Designing a minibinder against acyl-CoA binding protein 4

How does a small helical protein grip a surface where greasy side chains sit among charged ones? This site on the eukaryotic acyl-CoA binding protein 4 offers a loop bearing isoleucine and leucine, beside helices that mix hydrocarbon with aspartate, glutamate and lysine. A binder has to cover the nonpolar parts without stranding the charges away from water.

Target sequence: MVSFEEAAELAKNFSKKPTDSEFLEFYGLFKQATVGDVNIDKPGILDLKKKAMYEAWNAHKGLSKDAAKEAYVKVYEKYAPKYA

Starting binder, 93 residues: SLDEMRREAKGKSPQQAYEALFNVVKNAKFYSPKAQIEIFKAVRQVLQEMLATMPLSGKVRKDLEALLKKAKKKIKIAKREYARQLGLSPNNQ

This is the structural model for those sequences.
């Protein structure tokens, strides 16, 4: 079983670029695992990229860093067969 | 929402509103087809309101008209993609 740090490095180096939705799935858990709960203001509706990233992170509010790390590894394992 | 988008566009000059709405259309790809339908419908409505109610330079009017045409096309594409994901595509009947 790969560690969170190994999974993050491997996902960064995928042979193909994940879809925008898959990117957000990784991003939200990565921010929760490394920073914790969302700590920035909600972006305005006219900045949809930043808003989508905020929403992906905020969806994990309350999850401990360790739980977020475990969830991140599971997301990595889900997509590794497709992209590793 | 439409109301939020309308309020934010109203607080800008026509050129600034055009640029902001252009970026909304560009970045809607980060959302599901279902959400994109609502985003593009909101953009369409705000653009129609601007074209009907604001004094616009020829350049800004042309840019808004082009973006309106694009938003209408994006609604059609997003609706087709949403139907395809639900197994309701016309080509799948």
């Amino acid at each position: 079983m790969v560690s969170f740090e190994e999974a993050a490095e491997l996902a960064k180096n995928f042979s193909k670029k994940p879809t925008d939705s898959e990117f957000l799935e990784f991003y939200g858990l990565f921010k929760q695992a490394t920073v914790g709960d969302v700590n920035i203001d909600k972006p305005g509706i006219l900045d949809l990229k930043k808003k989508a990233m905020y929403e992906a992170w905020n969806a994990h509010k309350g999850l401990s860093k360790d739980a977020a790390k475990e969830a991140y590894v599971k997301v990595y394992e889900k997509y590794a067969p497709k992209y590793a | 929402s439409l109301d939020e988008m309308r309020r934010e566009a109203k607080g800008k000059s026509p050129q600034q509103a055009y640029e902001a709405l252009f970026n909304v259309v560009k970045n809607a790809k980060f959302y599901s087809p279902k959400a994109q339908i609502e985003i593009f419908k909101a953009v369409r409505q705000v653009l129609q309101e601007m074209l009907a109610t604001m004094p616009l330079s020829g350049k800004v009017r042309k840019d808004l008209e082009a973006l309106l045409k694009k938003a209408k096309k994006k609604i059609k594409i997003a609706k087709r993609e949403y139907a395809r994901q639900l197994g309701l595509s016309p080509n799948n009947q």

Every structure here, and every gain, loss or tie, is a computed estimate rather than a measurement. Each round mutates the parent sequence, meaning the best binder so far. Residues belong to the binder unless marked as the target's.

1. S1, at the chain's tip, grazes target I45, while A20 in helix 2 rests on target L46. If the binder carried S1V + A20Y, would its predicted binding get stronger? No, it would weaken instead. No reliable bound arrangement emerges. Tyrosine may be too large for the space beside target L46, though the two mutations are not tested separately.

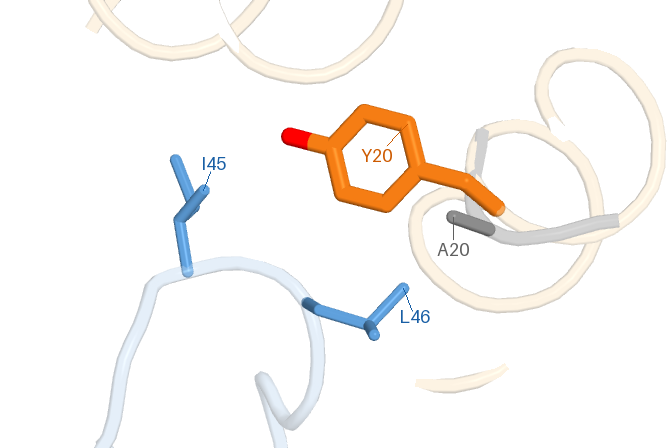
A20Y beside target I45 and L46, with the old side chain gray, the new one orange and target residues blue. The close-ups each come from a single predicted structure, whose polar contacts are dashed; the discussion ignores those that don't recur across predictions.

2. I39 in helix 3 contacts target L48, and K73 in helix 4 has no lasting target contact. I39L + K73R: keep or toss? Toss; predicted binding worsens. The binder's placement becomes uncertain. Leucine is about as greasy as isoleucine but branches differently, so shape may matter against target L48, although K73R could also contribute.

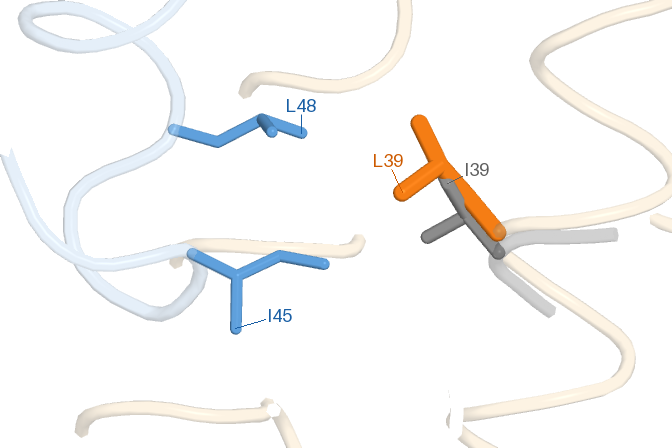
I39L with target I45 and L48.

3. E8 in helix 1 and A20 both meet target L46, while F30 in helix 2 lies against target D20, L24, K49 and A52. How does predicted binding shift, if at all, with E8K + A20S + F30S? It shifts downward. The complex can no longer be modelled with confidence. Losing the broad phenyl ring is a plausible cause, but a charge reversal and another serine arrive with it.

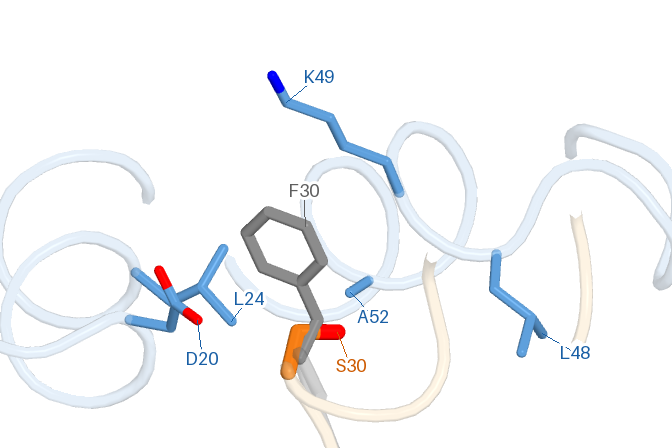
F30S laid onto the parent's pose, with target D20, L24, L48, K49 and A52.

4. S1 brushes target I45, N27 in helix 2 leans on target K49, and D63 in helix 4 lies outside the interface. Would S1A + N27D + D63N count as affinity-maturing in the model? Yes, predicted affinity rises, and this becomes the parent sequence. D27 touches target L48 and K49, A1 and N63 make no steady contact, and E4 gains a hydrogen bond to the backbone of target I45. The new carboxylate may suit the positive target K49 despite the like charge of target D47 nearby, but no single mutation can take the credit.

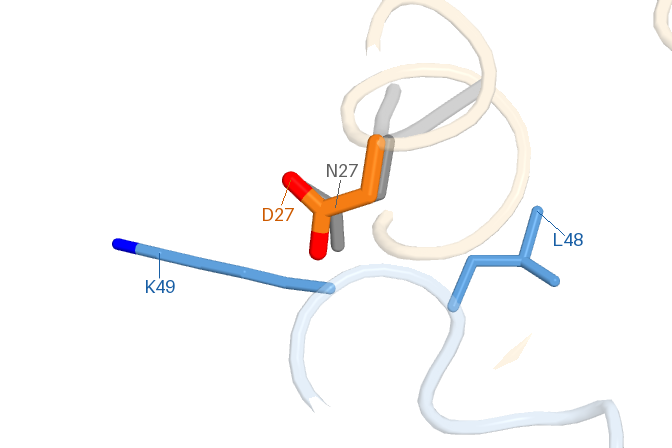
N27D with target L48 and K49.

5. A20 sets its methyl group against target L46. True or false: A20V would cost the binder some predicted binding? True, some is lost. V20 only skims target L46, K12 loses touch with that leucine, and M5 moves onto it from target I45. The E4 hydrogen bond also disappears. The branched valine probably nudges the target loop out of its seat.

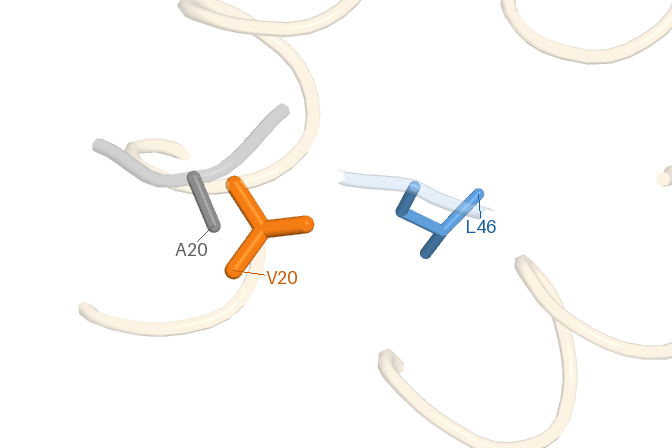
A20V with target L46.

6. A20 meets target L46, and I39 meets target L48. Y31, in the loop after helix 2, touches target L48, A52 and E55, hydrogen bonding to that glutamate and to the alanine's backbone. Would swapping the parent sequence for A20G + Y31L + I39R improve our hit? No, it is a large predicted setback. No dependable complex results. Leucine lacks tyrosine's hydroxyl, arginine brings charge to a greasy contact, and glycine can loosen a helix; any of these could be responsible.

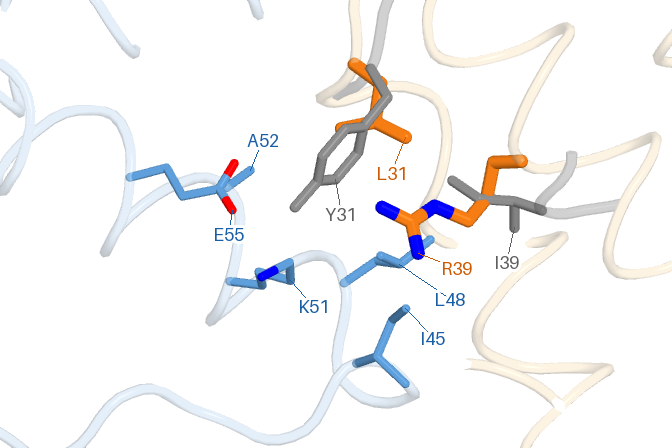
Y31L + I39R with target I45, L48, K51, A52 and E55.

7. Neither A17 in helix 2 nor K70 in helix 4 steadily touches the target. With A17S + K70E, would predicted binding get stronger? Yes, it would, and both mutations join the parent sequence. The new residues also stay off the target. Elsewhere, E8 now contacts target G44 and hydrogen bonds to the backbone of target I45 and L46, while E4 gives up its hydrogen bond. Helix 1 may sit better on the loop, but the contacts do not explain how either mutation brings that about.

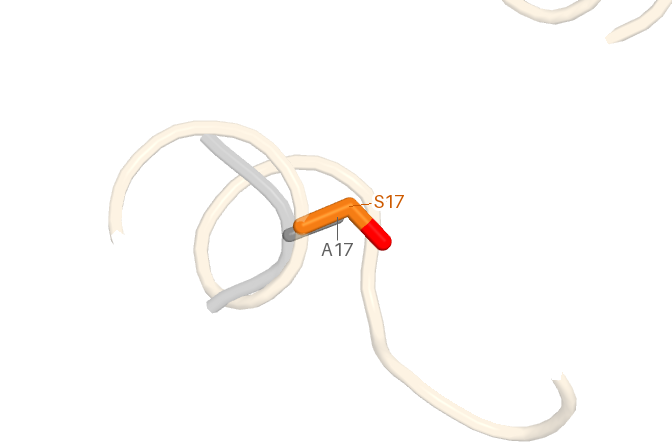
A17S, with no target residue close enough to draw.

8. K29 in helix 2 forms a salt bridge with target D20. Beside it, F30 spans target D20, L24, K49 and A52, and Y31 engages target L48, A52 and E55. K29H + F30E + Y31I: keep or toss? Toss; predicted binding worsens greatly. The binder finds no convincing position. Giving up a dependable positive charge and both neighboring aromatic rings probably dismantles its hold on the target helices.

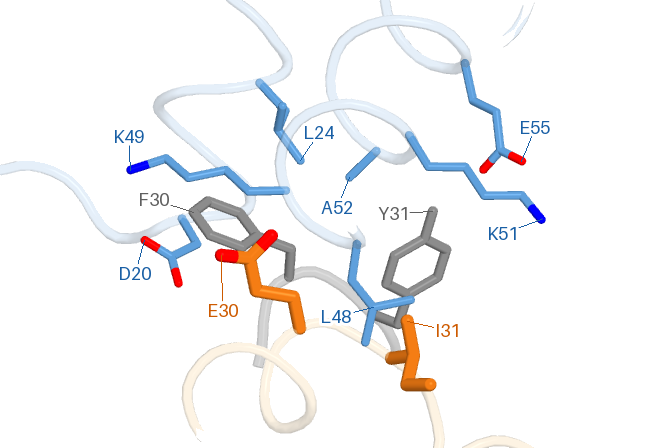
F30E + Y31I with target D20, L24, L48, K49, K51, A52 and E55.

9. A1 now makes only glancing contact with target I45. How does predicted binding shift, if at all, with A1L? It shifts sharply downward. L1 does settle against target I45, but E8 loses its contact with target G44 and its hydrogen bonds to the loop backbone. The added greasy contact seems to come at the price of a more valuable polar anchor.

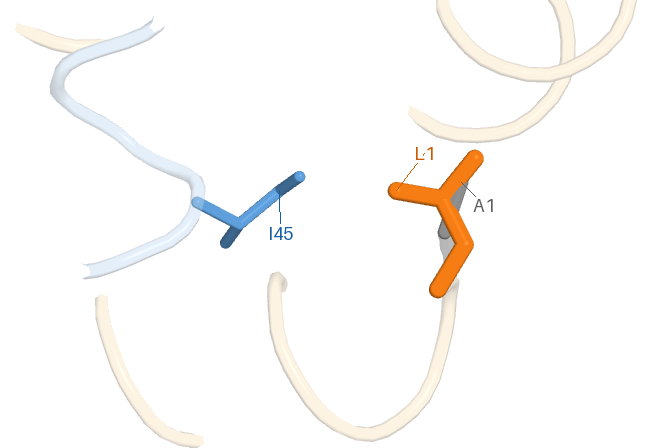
A1L with target I45.

10. S89 sits in a loop near the binder's C terminus, without a regular partner on the target. Would S89L be considered affinity-maturing in the model? No, predicted affinity stays about flat, and the parent sequence is unchanged. L89 finds no partner either, so its extra hydrocarbon presumably has nothing on the target to cover.

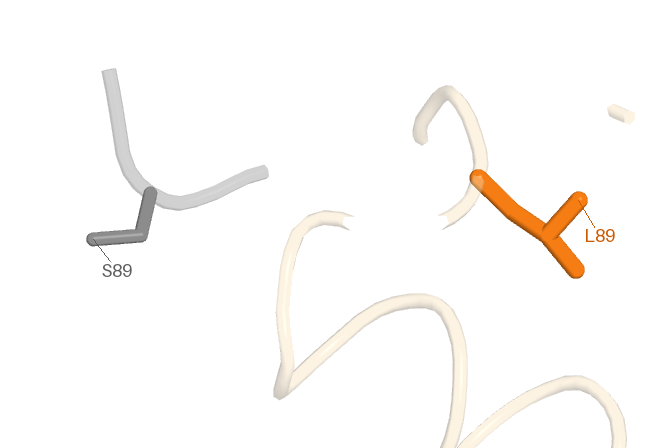
S89L, with the old binder laid onto the new pose and no target residue near enough to draw.

11. E4 in helix 1 lies against target I45, and K29 pairs with target D20. True or false: E4Y + K29Y would cost predicted binding? True, and the loss is large. The modelled complex becomes unreliable. Tyrosine cannot replace the salt bridge at position 29, and a ring at position 4 may crowd the target loop; their shares of the damage are unknown.

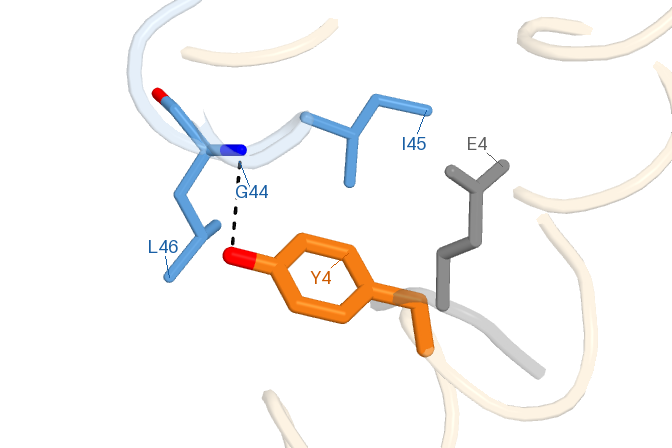
E4Y with target G44, I45 and L46.

12. M5 in helix 1 rests on target I45. Would trading the parent sequence for the M5F variant improve our hit? No, the prediction is a setback. F5 reaches both target I45 and L46, so the contacts alone do not explain the decline. Flexible methionine may simply follow the loop's shape better than a rigid ring.

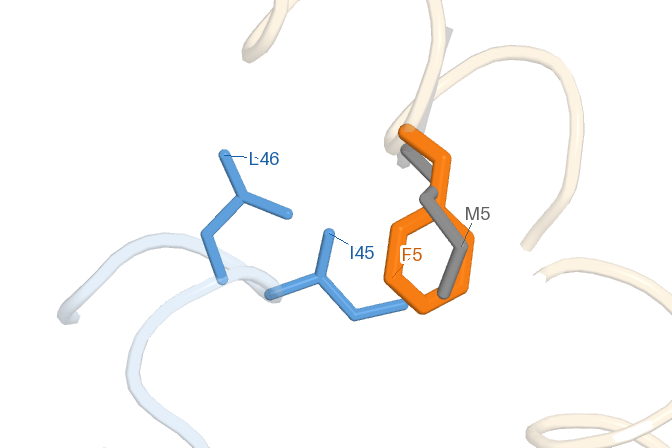
M5F with target I45 and L46.

13. F30 covers the patch formed by target D20, L24, K49 and A52. If the binder carried F30E alone, would predicted binding strengthen? No, it would weaken severely. No trustworthy bound structure remains. This round isolates position 30: glutamate likely leaves the nonpolar surface poorly covered while bringing a negative charge close to target D20.

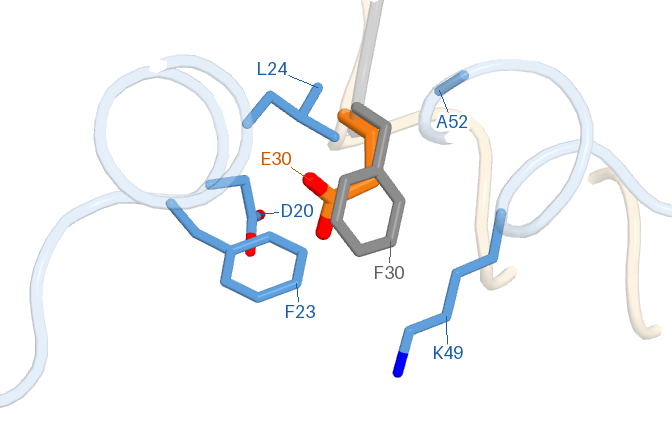
F30E laid onto the parent's pose, with target D20, F23, L24, K49 and A52.

14. A9 in helix 1 scarcely reaches target L46. A9L: keep or toss? Keep; predicted binding improves, and L9 enters the parent sequence. It now sits properly against target L46, with no contacts lost elsewhere. The longer side chain probably fills spare room and shields more of the target's leucine from water.

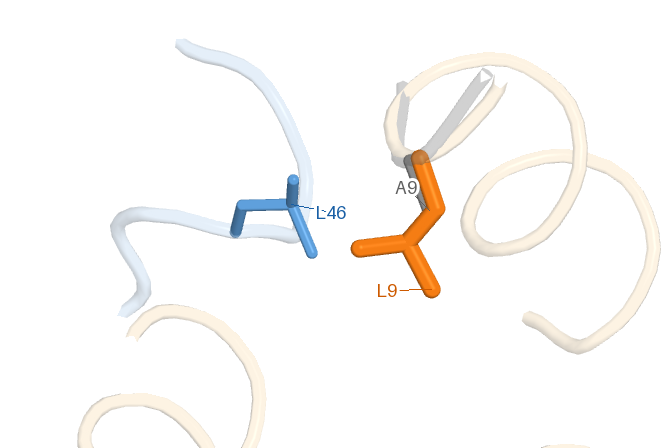
A9L with target L46.

15. A1 grazes target I45, F30 touches target D20, L24, K49 and A52, and A66 in helix 4 is off the interface. Which way, if any, does predicted binding move with A1S + F30L + A66K? It moves down. S1 still only grazes, and K66 finds no partner. L30 keeps the other contacts but misses target L24, and D27 loses its contact with target K49. Leucine may be too small to span the patch, although the accompanying mutations could matter too.

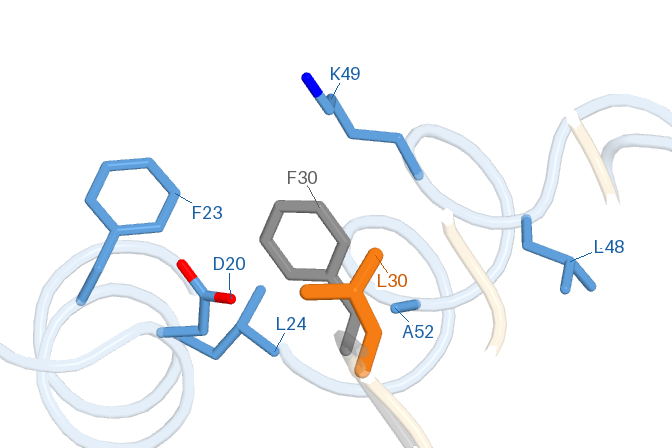
F30L with target D20, F23, L24, L48, K49 and A52.

16. D27 lies against target K49 and near the negative target D47. Would D27W be an affinity-maturing mutation in the model? No, it erodes predicted affinity. W27 contacts target L48 and K49, but Y31 no longer nestles against target E55. The bulky indole may disturb the neighboring fit, and it forfeits any charge attraction to the target's lysine.

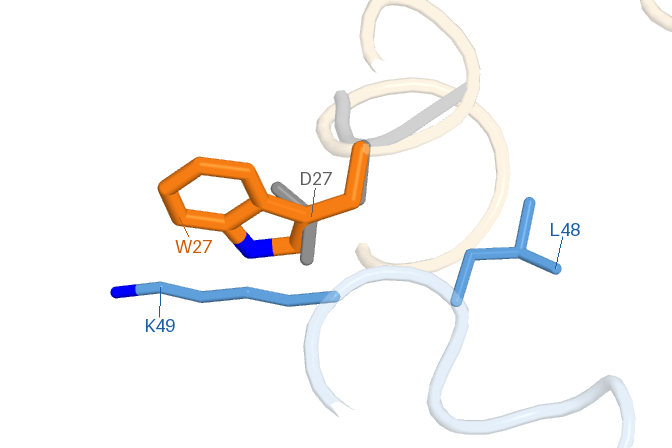
D27W with target L48 and K49.

17. A20 still sits against target L46, which L9 now also touches. True or false: A20F would cost the binder predicted binding? True, a great deal of it. The binder cannot be placed with confidence. Together with the valine and tyrosine variants, this suggests a gap with room for little more than a methyl group.

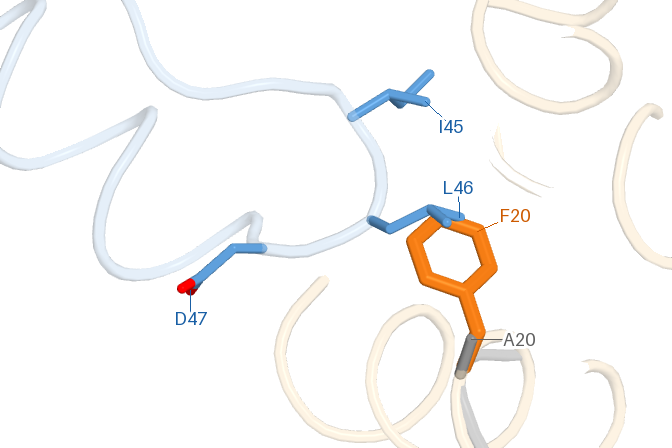
A20F laid onto the parent's pose, with target I45, L46 and D47.

The best design is the one from round 14, carrying S1A + A9L + A17S + N27D + D63N + K70E. Its predicted binding is far better than the starting binder's, and its interface is modelled with confidence.

Final sequence: ALDEMRRELKGKSPQQSYEALFNVVKDAKFYSPKAQIEIFKAVRQVLQEMLATMPLSGKVRKNLEALLKEAKKKIKIAKREYARQLGLSPNNQ

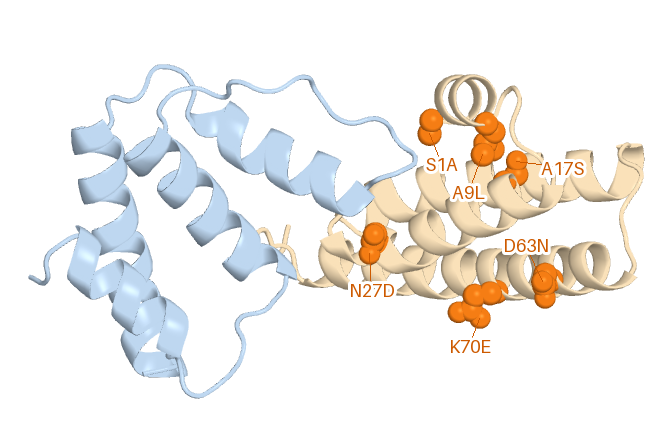
The whole final complex, with the target pale blue, the binder pale orange and side chains that differ from the start as orange spheres.

At the target loop, the predictions favor a fitted nonpolar cradle: L9, a small A20 and V24 around target L46, with E4 and flexible M5 against target I45. They also favor keeping E8 hydrogen bonded to the backbone of those target residues.

On the target helices, the favored design uses aromatic F30 to span target D20, L24, K49 and A52. Y31 supplies a ring and hydrogen bonds to target A52 and E55, and it joins V24 and I39 around target L48. Positive K29 faces target D20, and compact, negative D27 lies by target K49. Among these, F30 has the clearest support, since K29, Y31 and I39 are changed only in combinations and V24 is never varied.

The predictions argue against enlarging position 20, putting a charged or smaller residue at 30, or adding bulk at 1, 5 or 27. Extra hydrocarbon appears to help where there is room for it, as at position 9, and where the existing contacts survive.